# Substitutions in a minibinder against a putative pre-16S rRNA nuclease

The target was a putative pre-16S rRNA nuclease from Actinomycetota.

Target sequence, possibly a single domain of the protein: MRALGLDLGTKRIGLATSDISGLIATPHSTLNRSSSVRRDHESIARIVESEEVEIVVVGLPIRMNGELGPAAEAANREAAKLGTVLRVPVIMFDERMTTVAADRALKEANISASRRREFVDRVAAAVMLQTWLDRGCPR

Starting sequence of the 86-residue minibinder: GEEKKDKKEFKKNLKKLEKILDKLLSNGGKISDPLRAKLEKIKKLTIKYKKIVKDDDASDDEKQEALKMLKNLLIILKVIVEEFLQ

Predicted structure:
């Protein structure tokens, strides 16, 4: 399954894709947020089309205690809006364990934060998407 | 400077990737078919990016992107190992 993973940050959107067989997620790109949410979503729509994406998976930043906070509520609202633009399903994925794994992996890889912010965003999307793939692509 | 540091980091990350892949793939009877397929795909991607980094005809931008992708593969491999083997 060709999937697109999204990390909806406040300043940047991290993107990752899976291969068509749905085995491995790889970082794709980082979209700098513009003044227009509509324009940002049109950019995502172009990637969905060009990469032949079949499903979009959006990370849901639930608090560790399981409660939805402002960030998770904002992600839900944006994903719903994005779903009205795209011709493929948009689903949410709980990324609580993904965030811990991303931080540990990045620390072990000794990646400098000062030159790697765009890379960190892409990697966060890839780690979230990989976790989703490994758990059987839950809906 | 930075180029020398990048070459050292490349060799380190590649060595780690290949060692983990060889160990896991040589342990054939103890890994599931879905896990084996993921590891074989990582192995193919590792070969692809290694070839780009070493290709005299590849641009500096292509080589730098391939270096980043090798770092990503090591990160992704560790995530997969944590999910499936622990």
């Amino acid at each position: 399954m060709r999937a697109l993973g999204l990390d909806l940050g406040t300043k940047r959107i991290g993107l990752a894709t899976s291969d068509i067989s749905g085995l491995i997620a790889t970082p794709h790109s980082t979209l700098n947020r513009s003044s227009s949410v509509r324009r940002d979503h049109e950019s995502i729509a172009r990637i969905v089309e060009s990469e032949e994406v079949e499903i979009v998976v959006v990370g849901l930043p639930i608090r560790m205690n399981g409660e939805l906070g402002p960030a998770a509520e904002a992600a839900n609202r944006e994903a719903a809006k994005l779903g009205t633009v795209l011709r493929v399903p948009v689903i949410m994925f709980d990324e609580r364990m993904t965030t811990v794994a991303a931080d540990r992996a990045l620390k072990e890889a000794n990646i400098s934060a000062s030159r790697r912010r765009e890379f960190v965003d892409r990697v966060a999307a890839a780690v979230m998407l990989q976790t989703w793939l490994d758990r059987g692509c839950p809906r | 400077g930075e180029e020398k540091k990048d070459k050292k980091e490349f060799k380190k990350n590649l060595k780690k990737l290949e060692k983990i892949l060889d160990k896991l793939l040589s342990n054939g009877g103890k890994i599931s078919d879905p896990l084996r397929a993921k590891l074989e795909k990582i192995k193919k991607l590792t070969i692809k990016y290694k070839k780009i980094v070493k290709d005299d005809d590849a641009s500096d931008d292509e080589k730098q992107e391939a270096l980043k992708m090798l770092k990503n593969l090591l990160i992704i491999l560790k995530v997969i190992v944590e999910e499936f083997l622990q």

All structures and binding outcomes described here were predicted computationally, and none came from an experiment.

## The middle of helix 3 and the target strand at P27

In round 1, the binder substitution N72K was predicted to be severely damaging. N72, on helix 3, had rested against P27 in a target strand, whereas the lysine variant could not be placed on the target with confidence. A long, charged side chain may have been difficult to accommodate here. The starting design remained the template, the best design so far and the basis for the next substitution.

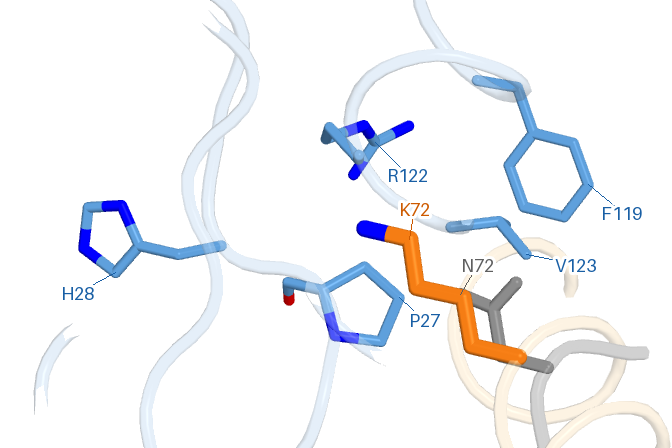
N72K overlaid on the earlier design's pose, with the old side chain in gray, the new one in orange, and target P27, F119, R122 and V123 in blue. In every panel, a dashed line is a polar contact in that particular model; the text goes by what most predictions agree on, which may be fewer bonds.

Round 2 introduced M69Q, one turn earlier on helix 3, which was expected to enhance affinity. Methionine had packed against target P27, and glutamine instead formed a hydrogen bond to that residue's backbone. Elsewhere, binder I76 gained contact with target I24, while binder I75 lost contact with target V123. The benefit plausibly came from giving an exposed backbone group a polar partner. Q69 was carried forward in the template.

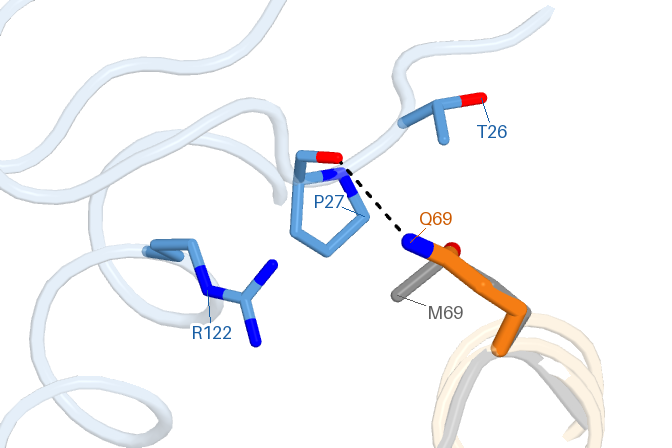
M69Q beside target T26, P27 and R122.

N72Q, in round 3, was predicted to impair binding greatly and was discarded. The asparagine had lain against target P27, but no reliable bound arrangement emerged with glutamine. Because glutamine keeps the neutral amide and adds only a methylene group, the result suggested that extra length was enough to disturb this site, even without a charge.

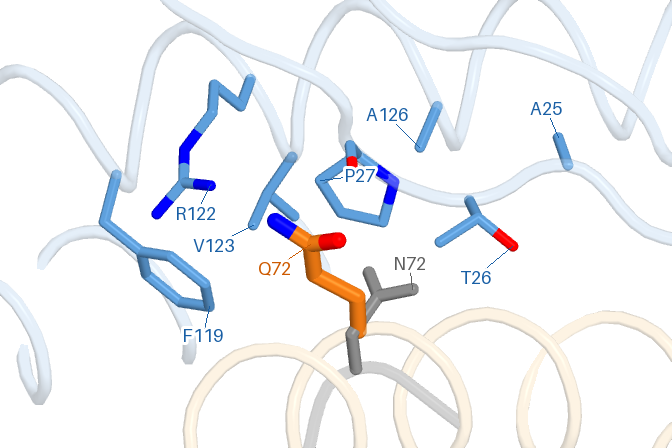
N72Q overlaid on the earlier design's pose, among target P27, F119, V123 and A126.

## The C-terminal half of helix 3

Round 4 tested E83F, which was expected to reduce affinity sharply. In the template, E83 lay against target D134 and formed a salt bridge with target R135. The variant had no dependable placement, so its contacts could not be assessed. A bulky aromatic ring was probably a poor match for this charged stretch of target helix, and glutamate was retained.

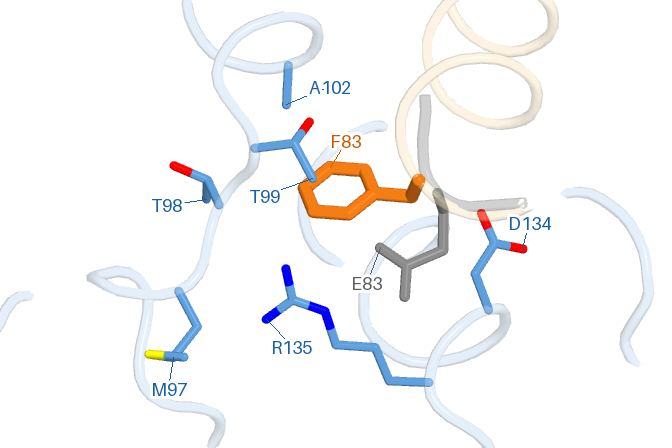
E83F overlaid on the earlier design's pose, near target T99, D134 and R135.

In round 5, I76V was predicted to be highly damaging. I76 had reached both target I24 and the helical target residues A126, V127 and Q130, whereas the position of the valine variant on the target was uncertain. Valine is also hydrophobic and β-branched but has one carbon fewer, which suggested that the full reach of isoleucine was needed to fill this largely nonpolar site. I76 was kept.

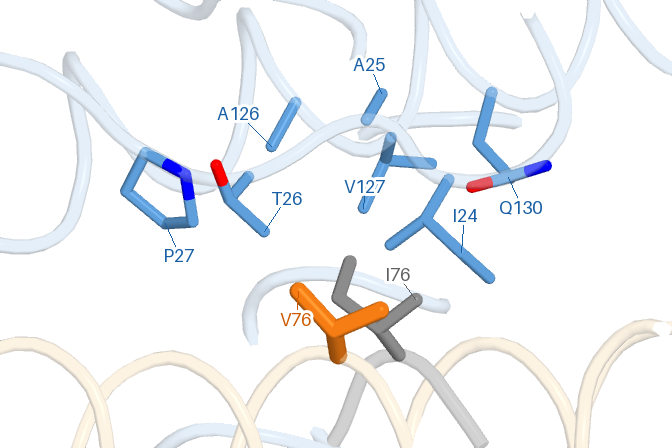
I76V with target I24, A126, V127 and Q130.

The round 6 substitution, F84R, was predicted to impair binding substantially. Near the binder's C terminus, F84 had leaned on target D134. Arginine might in principle have paired with that aspartate, but it made no persistent contact with the target. Binder K38 also lost its hydrogen bond to the backbone of target L23, and binder I76 and E82 lost contact with target I24 and T99, respectively. The ring may therefore have helped to seat the surrounding interface, and it stayed in the template.

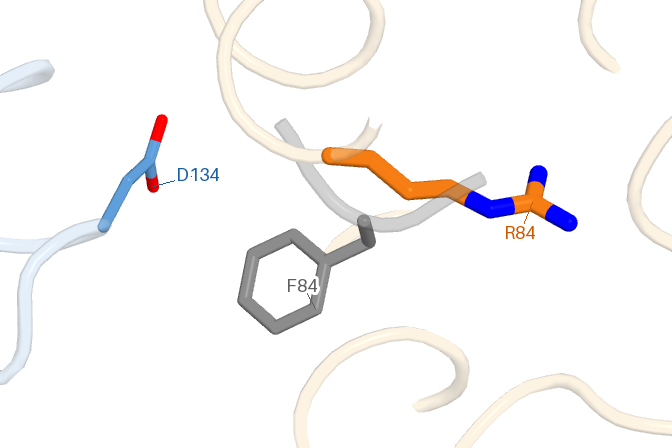
F84R and target D134.

For E83D, in round 7, a large reduction in affinity was predicted. Like glutamate, aspartate touched target D134 and formed a salt bridge with target R135, but its negative charge now lay close to that of D134. The hydrogen bond from binder K38 to target L23 disappeared, as did the packing of binder I76 against target I24 and of binder F84 against target D134. Repulsion arising from the shorter side chain may have shifted the binder despite the surviving salt bridge. The substitution was not adopted.

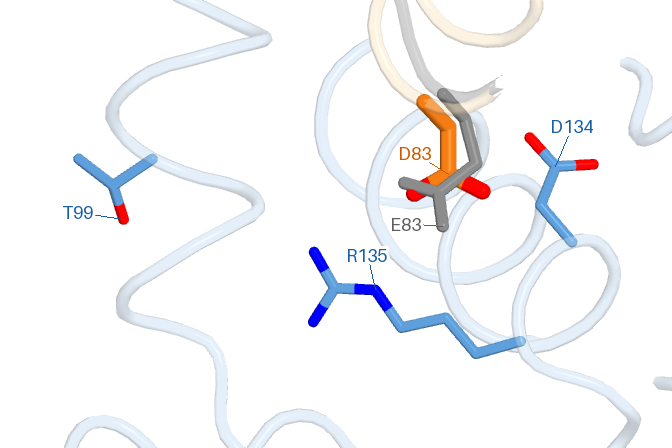
E83D alongside target T99, D134 and R135.

## Helices 2 and 3 at the target segment from L23 to P27

Round 8 examined K38A, on helix 2, which was predicted to be very damaging. K38 had packed against target loop residues L23 and I24, donated a hydrogen bond to the L23 backbone and formed a salt bridge with target D134. The alanine variant yielded no trustworthy complex. A methyl group presumably could not replace a side chain whose long stem and charged tip linked a target loop to a target helix. The template kept K38.

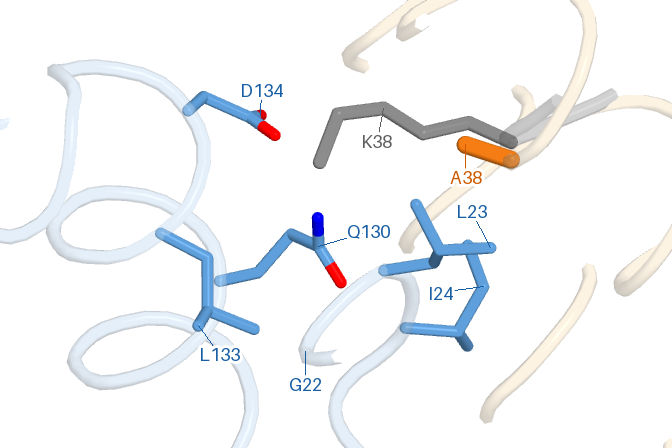
K38A overlaid on the earlier design's pose, next to target L23, I24 and D134.

In round 9, N72A was expected to enhance affinity markedly. Alanine preserved the contact that asparagine had made with target P27 and also met target F119. Neighboring binder K71 gained packing against F119, although binder I76 lost its contact with target I24. Together with the lysine and glutamine results, this suggested a tight site where a small nonpolar residue let helix 3 settle closer. Alanine's strong helix-forming tendency may also have contributed. A72 joined Q69 in the template.

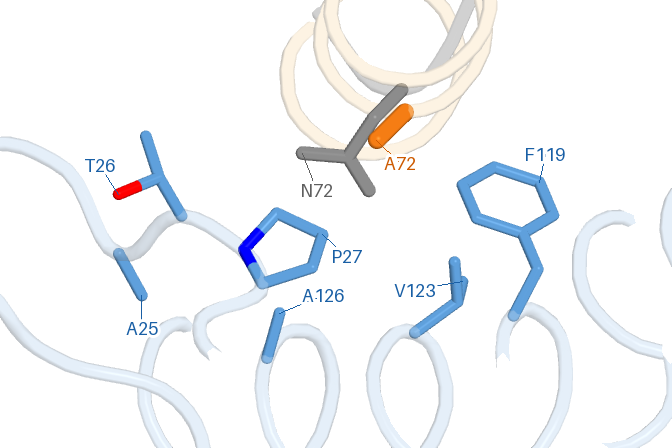
N72A among target P27, F119, V123 and A126.

## Helices 1 and 3 along the target surface from A101 to Q130

D6L, in round 10, was predicted to impair binding. D6, on helix 1, had only grazed target R116, and leucine found no lasting partner on the target. Removing a negative charge near an arginine may have cost some longer-range attraction, but these sparse contacts did not establish a cause. Aspartate was retained.

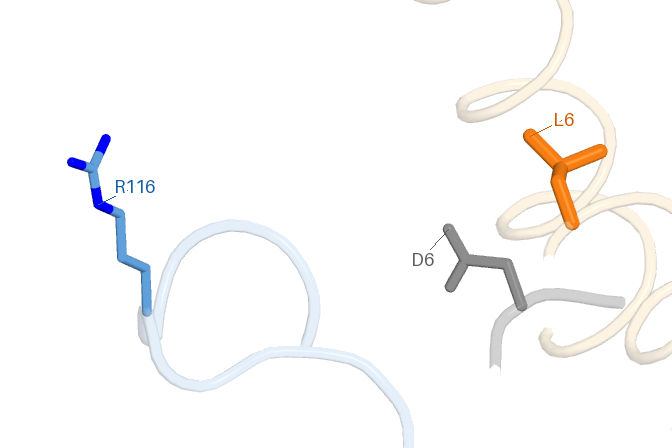
D6L and target R116.

Round 11 introduced K71Q on helix 3, and this was predicted to be tolerated, with essentially no change in binding. K71 had formed a hydrogen bond with target S112 and lain against target F119. Glutamine kept only the contact with the ring, suggesting that neither the hydrogen bond nor the positive charge offered much net benefit. The template was unchanged.

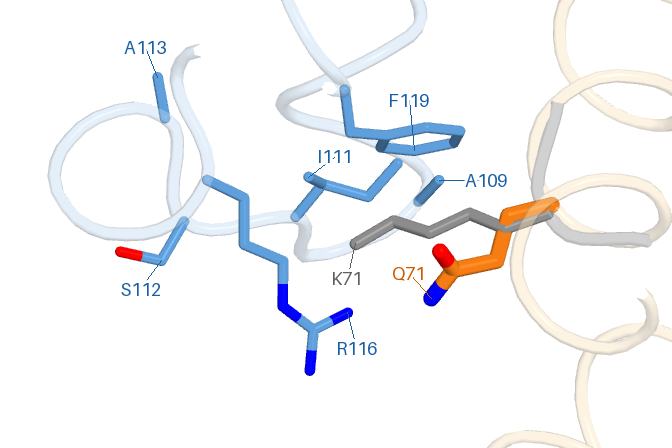
K71Q with target S112, R116 and F119.

In round 12, K68L was expected to leave affinity about the same. K68, on helix 3, had packed against target F119 while holding its positive charge near target R116 and R122. Leucine maintained the packing and removed the like-charge pairing. The absence of a gain suggested that any repulsion had been weak, perhaps because a flexible lysine can turn its tip toward solvent. K68 remained in place.

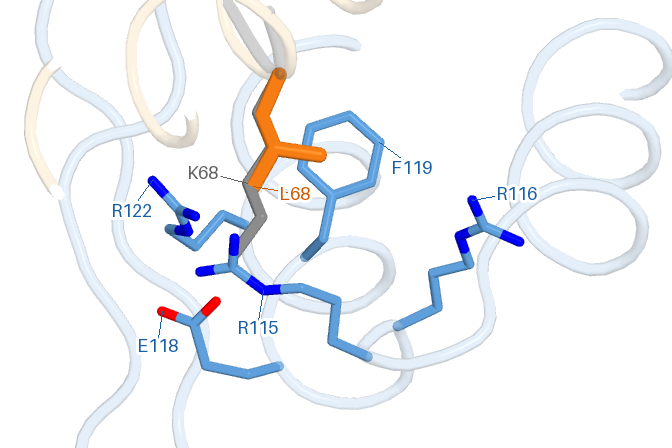
K68L near target R116, F119 and R122.

Round 13 tested K71R, which was predicted to be strongly damaging and was not kept. Arginine preserved the packing against target F119 but lost lysine's hydrogen bond to target S112 and brought its charge close to target R116. Further along the helix, binder V79 and E82 lost contact with target A102 and A101, respectively, while E82 gained a salt bridge with target R104. Since glutamine had shed the same hydrogen bond without a predicted penalty, the likelier cause was a larger cationic group meeting R116 and displacing the helix.

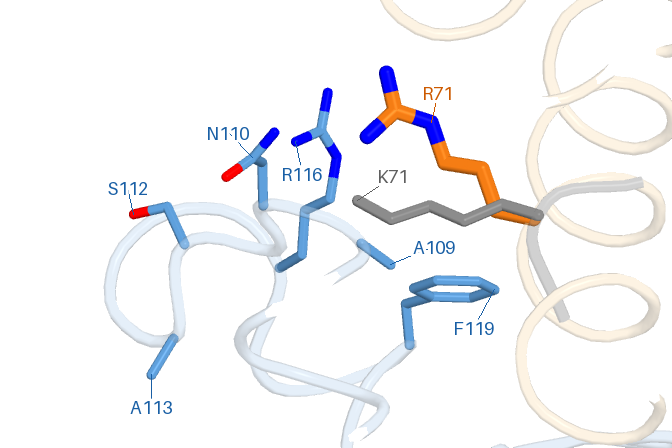
K71R beside target S112, R116 and F119.

V79L, in round 14, was predicted to be neutral for binding. V79, on helix 3, had contacted target A102 and V127, and leucine kept these partners while extending to target A101 and Q130. The site apparently had room for a larger aliphatic residue, although the broader contact brought no computed advantage. Valine stayed in the template.

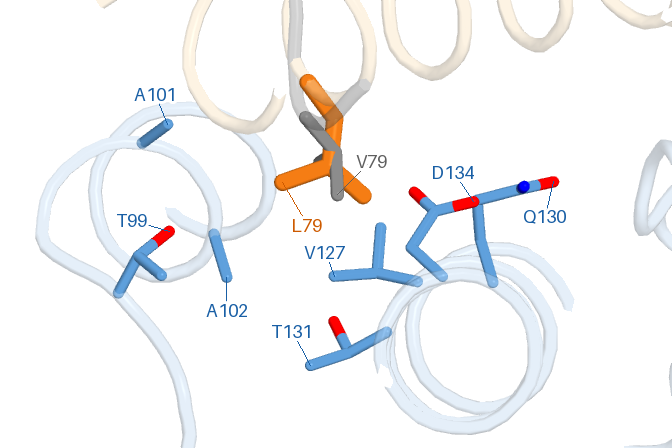
V79L among target A101, A102, V127 and Q130.

In round 15, K71A was predicted to be tolerated, with little effect either way. Alanine lacked lysine's hydrogen bond to target S112 and only brushed target F119, against which lysine had packed. Across the variants tried, position 71 thus appeared to contribute little itself, while still being able to disrupt the interface when it carried arginine. Lysine was retained.

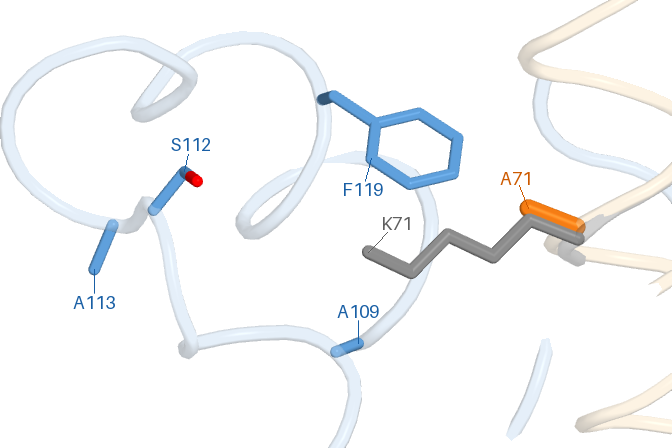
K71A with target A109, S112, A113 and F119.

Round 16 examined E9D, for which no appreciable change in affinity was expected. E9, on helix 1, had been in marginal contact with target S112, and the shorter aspartate had no consistent contact with the target. A substitution that conserved charge at the rim of the interface probably had little to disturb. It was not carried forward.

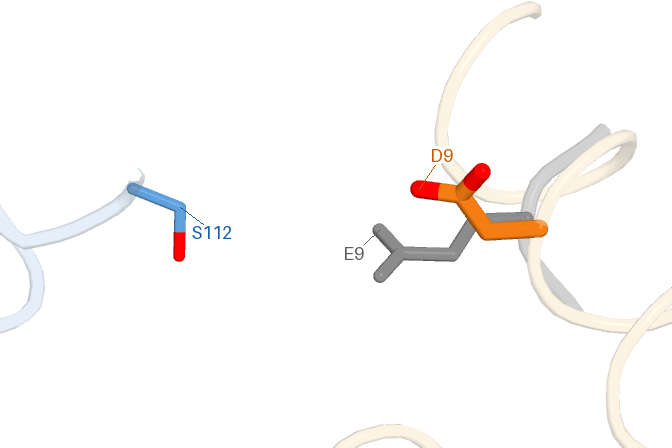
E9D and target S112.

## The target surface around D134 and L23

E83Q, in round 17, was predicted to be tolerated without improving binding, so the template kept glutamate. Glutamine still lay against target D134 but gave up the salt bridge with target R135, which therefore seemed dispensable. Although phenylalanine and aspartate had been tested on an earlier template, the comparison suggested that a polar side chain of glutamate's length mattered more here than a negative charge.

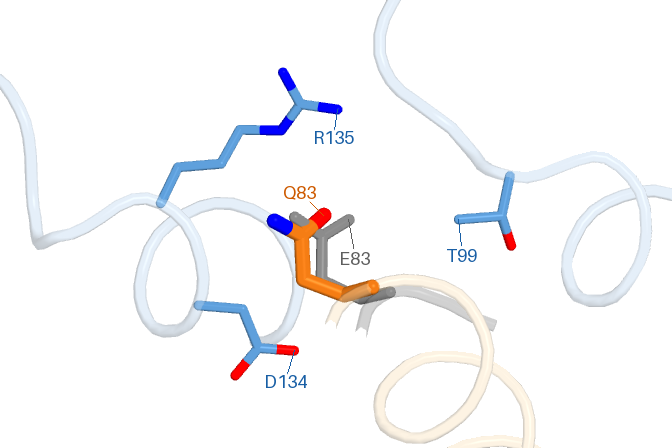
E83Q alongside target T99, D134 and R135.

In round 18, A37Q was expected neither to enhance nor to reduce affinity noticeably. At this helix 2 position, alanine and glutamine both rested against target L23. The added amide found no new partner and may simply have faced solvent. A37 was kept.

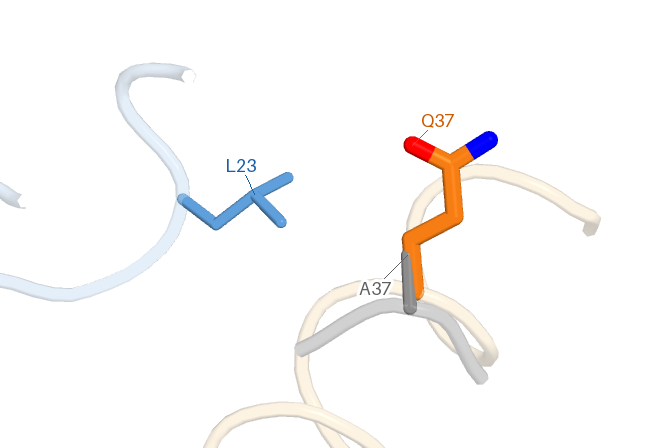
A37Q next to target L23.

Round 19 introduced K38I, which was predicted to impair binding severely and was rejected. Lysine had engaged target L23, I24 and D134, whereas the isoleucine variant could not be positioned reliably. Isoleucine offers nonpolar bulk, but its side chain can form neither the hydrogen bond to the target backbone nor the salt bridge. Taken with K38A, this pointed to a need for lysine's reach and charged amino group.

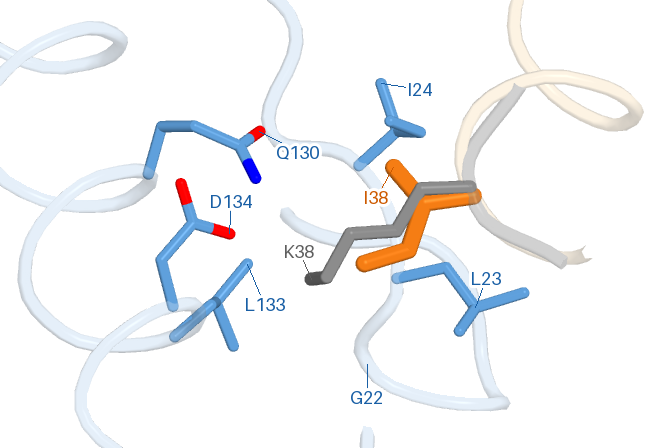
K38I overlaid on the earlier design's pose, next to target L23, I24 and D134.

## The interface as a whole

The best design carried M69Q and N72A. It was predicted to bind far better than the starting design, and its interface was modelled with confidence.

Final sequence: GEEKKDKKEFKKNLKKLEKILDKLLSNGGKISDPLRAKLEKIKKLTIKYKKIVKDDDASDDEKQEALKQLKALLIILKVIVEEFLQ

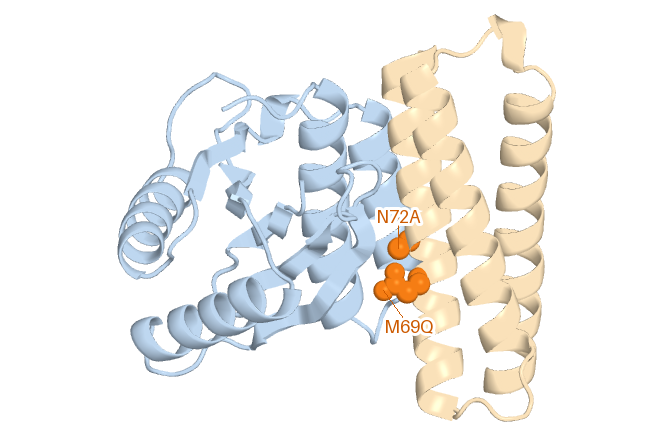
The whole final complex, with the target in pale blue, the binder in pale orange, and the side chains changed by M69Q and N72A as orange spheres.

The predictions favored a binder that laid helix 3 closely against the target and held the target loop at L23 and I24 with helix 2. Near target P27, they preferred a small nonpolar residue at binder position 72 and a glutamine able to hydrogen-bond to the target backbone at position 69. They also favored a full-sized isoleucine at 76 against target A126, V127 and Q130, and a lysine at 38 linking the target loop to target D134. Beside that aspartate, the preferred binder residues were phenylalanine at 84 and glutamate or glutamine at 83.

There was latitude, though no predicted gain, for aspartate at binder position 9, glutamine at 37, leucine at 68 or 79, and glutamine or alanine at 71. The predictions argued against longer side chains at 72, a shorter one at 76, nonpolar replacements at 6, 38 or 83, and arginine at 84. They also disfavored aspartate at 83 and arginine at 71, which brought like charges close to target D134 and R116, respectively. Overall, they favored side chains sized to fit their sites over those that merely offered more contact or a complementary charge.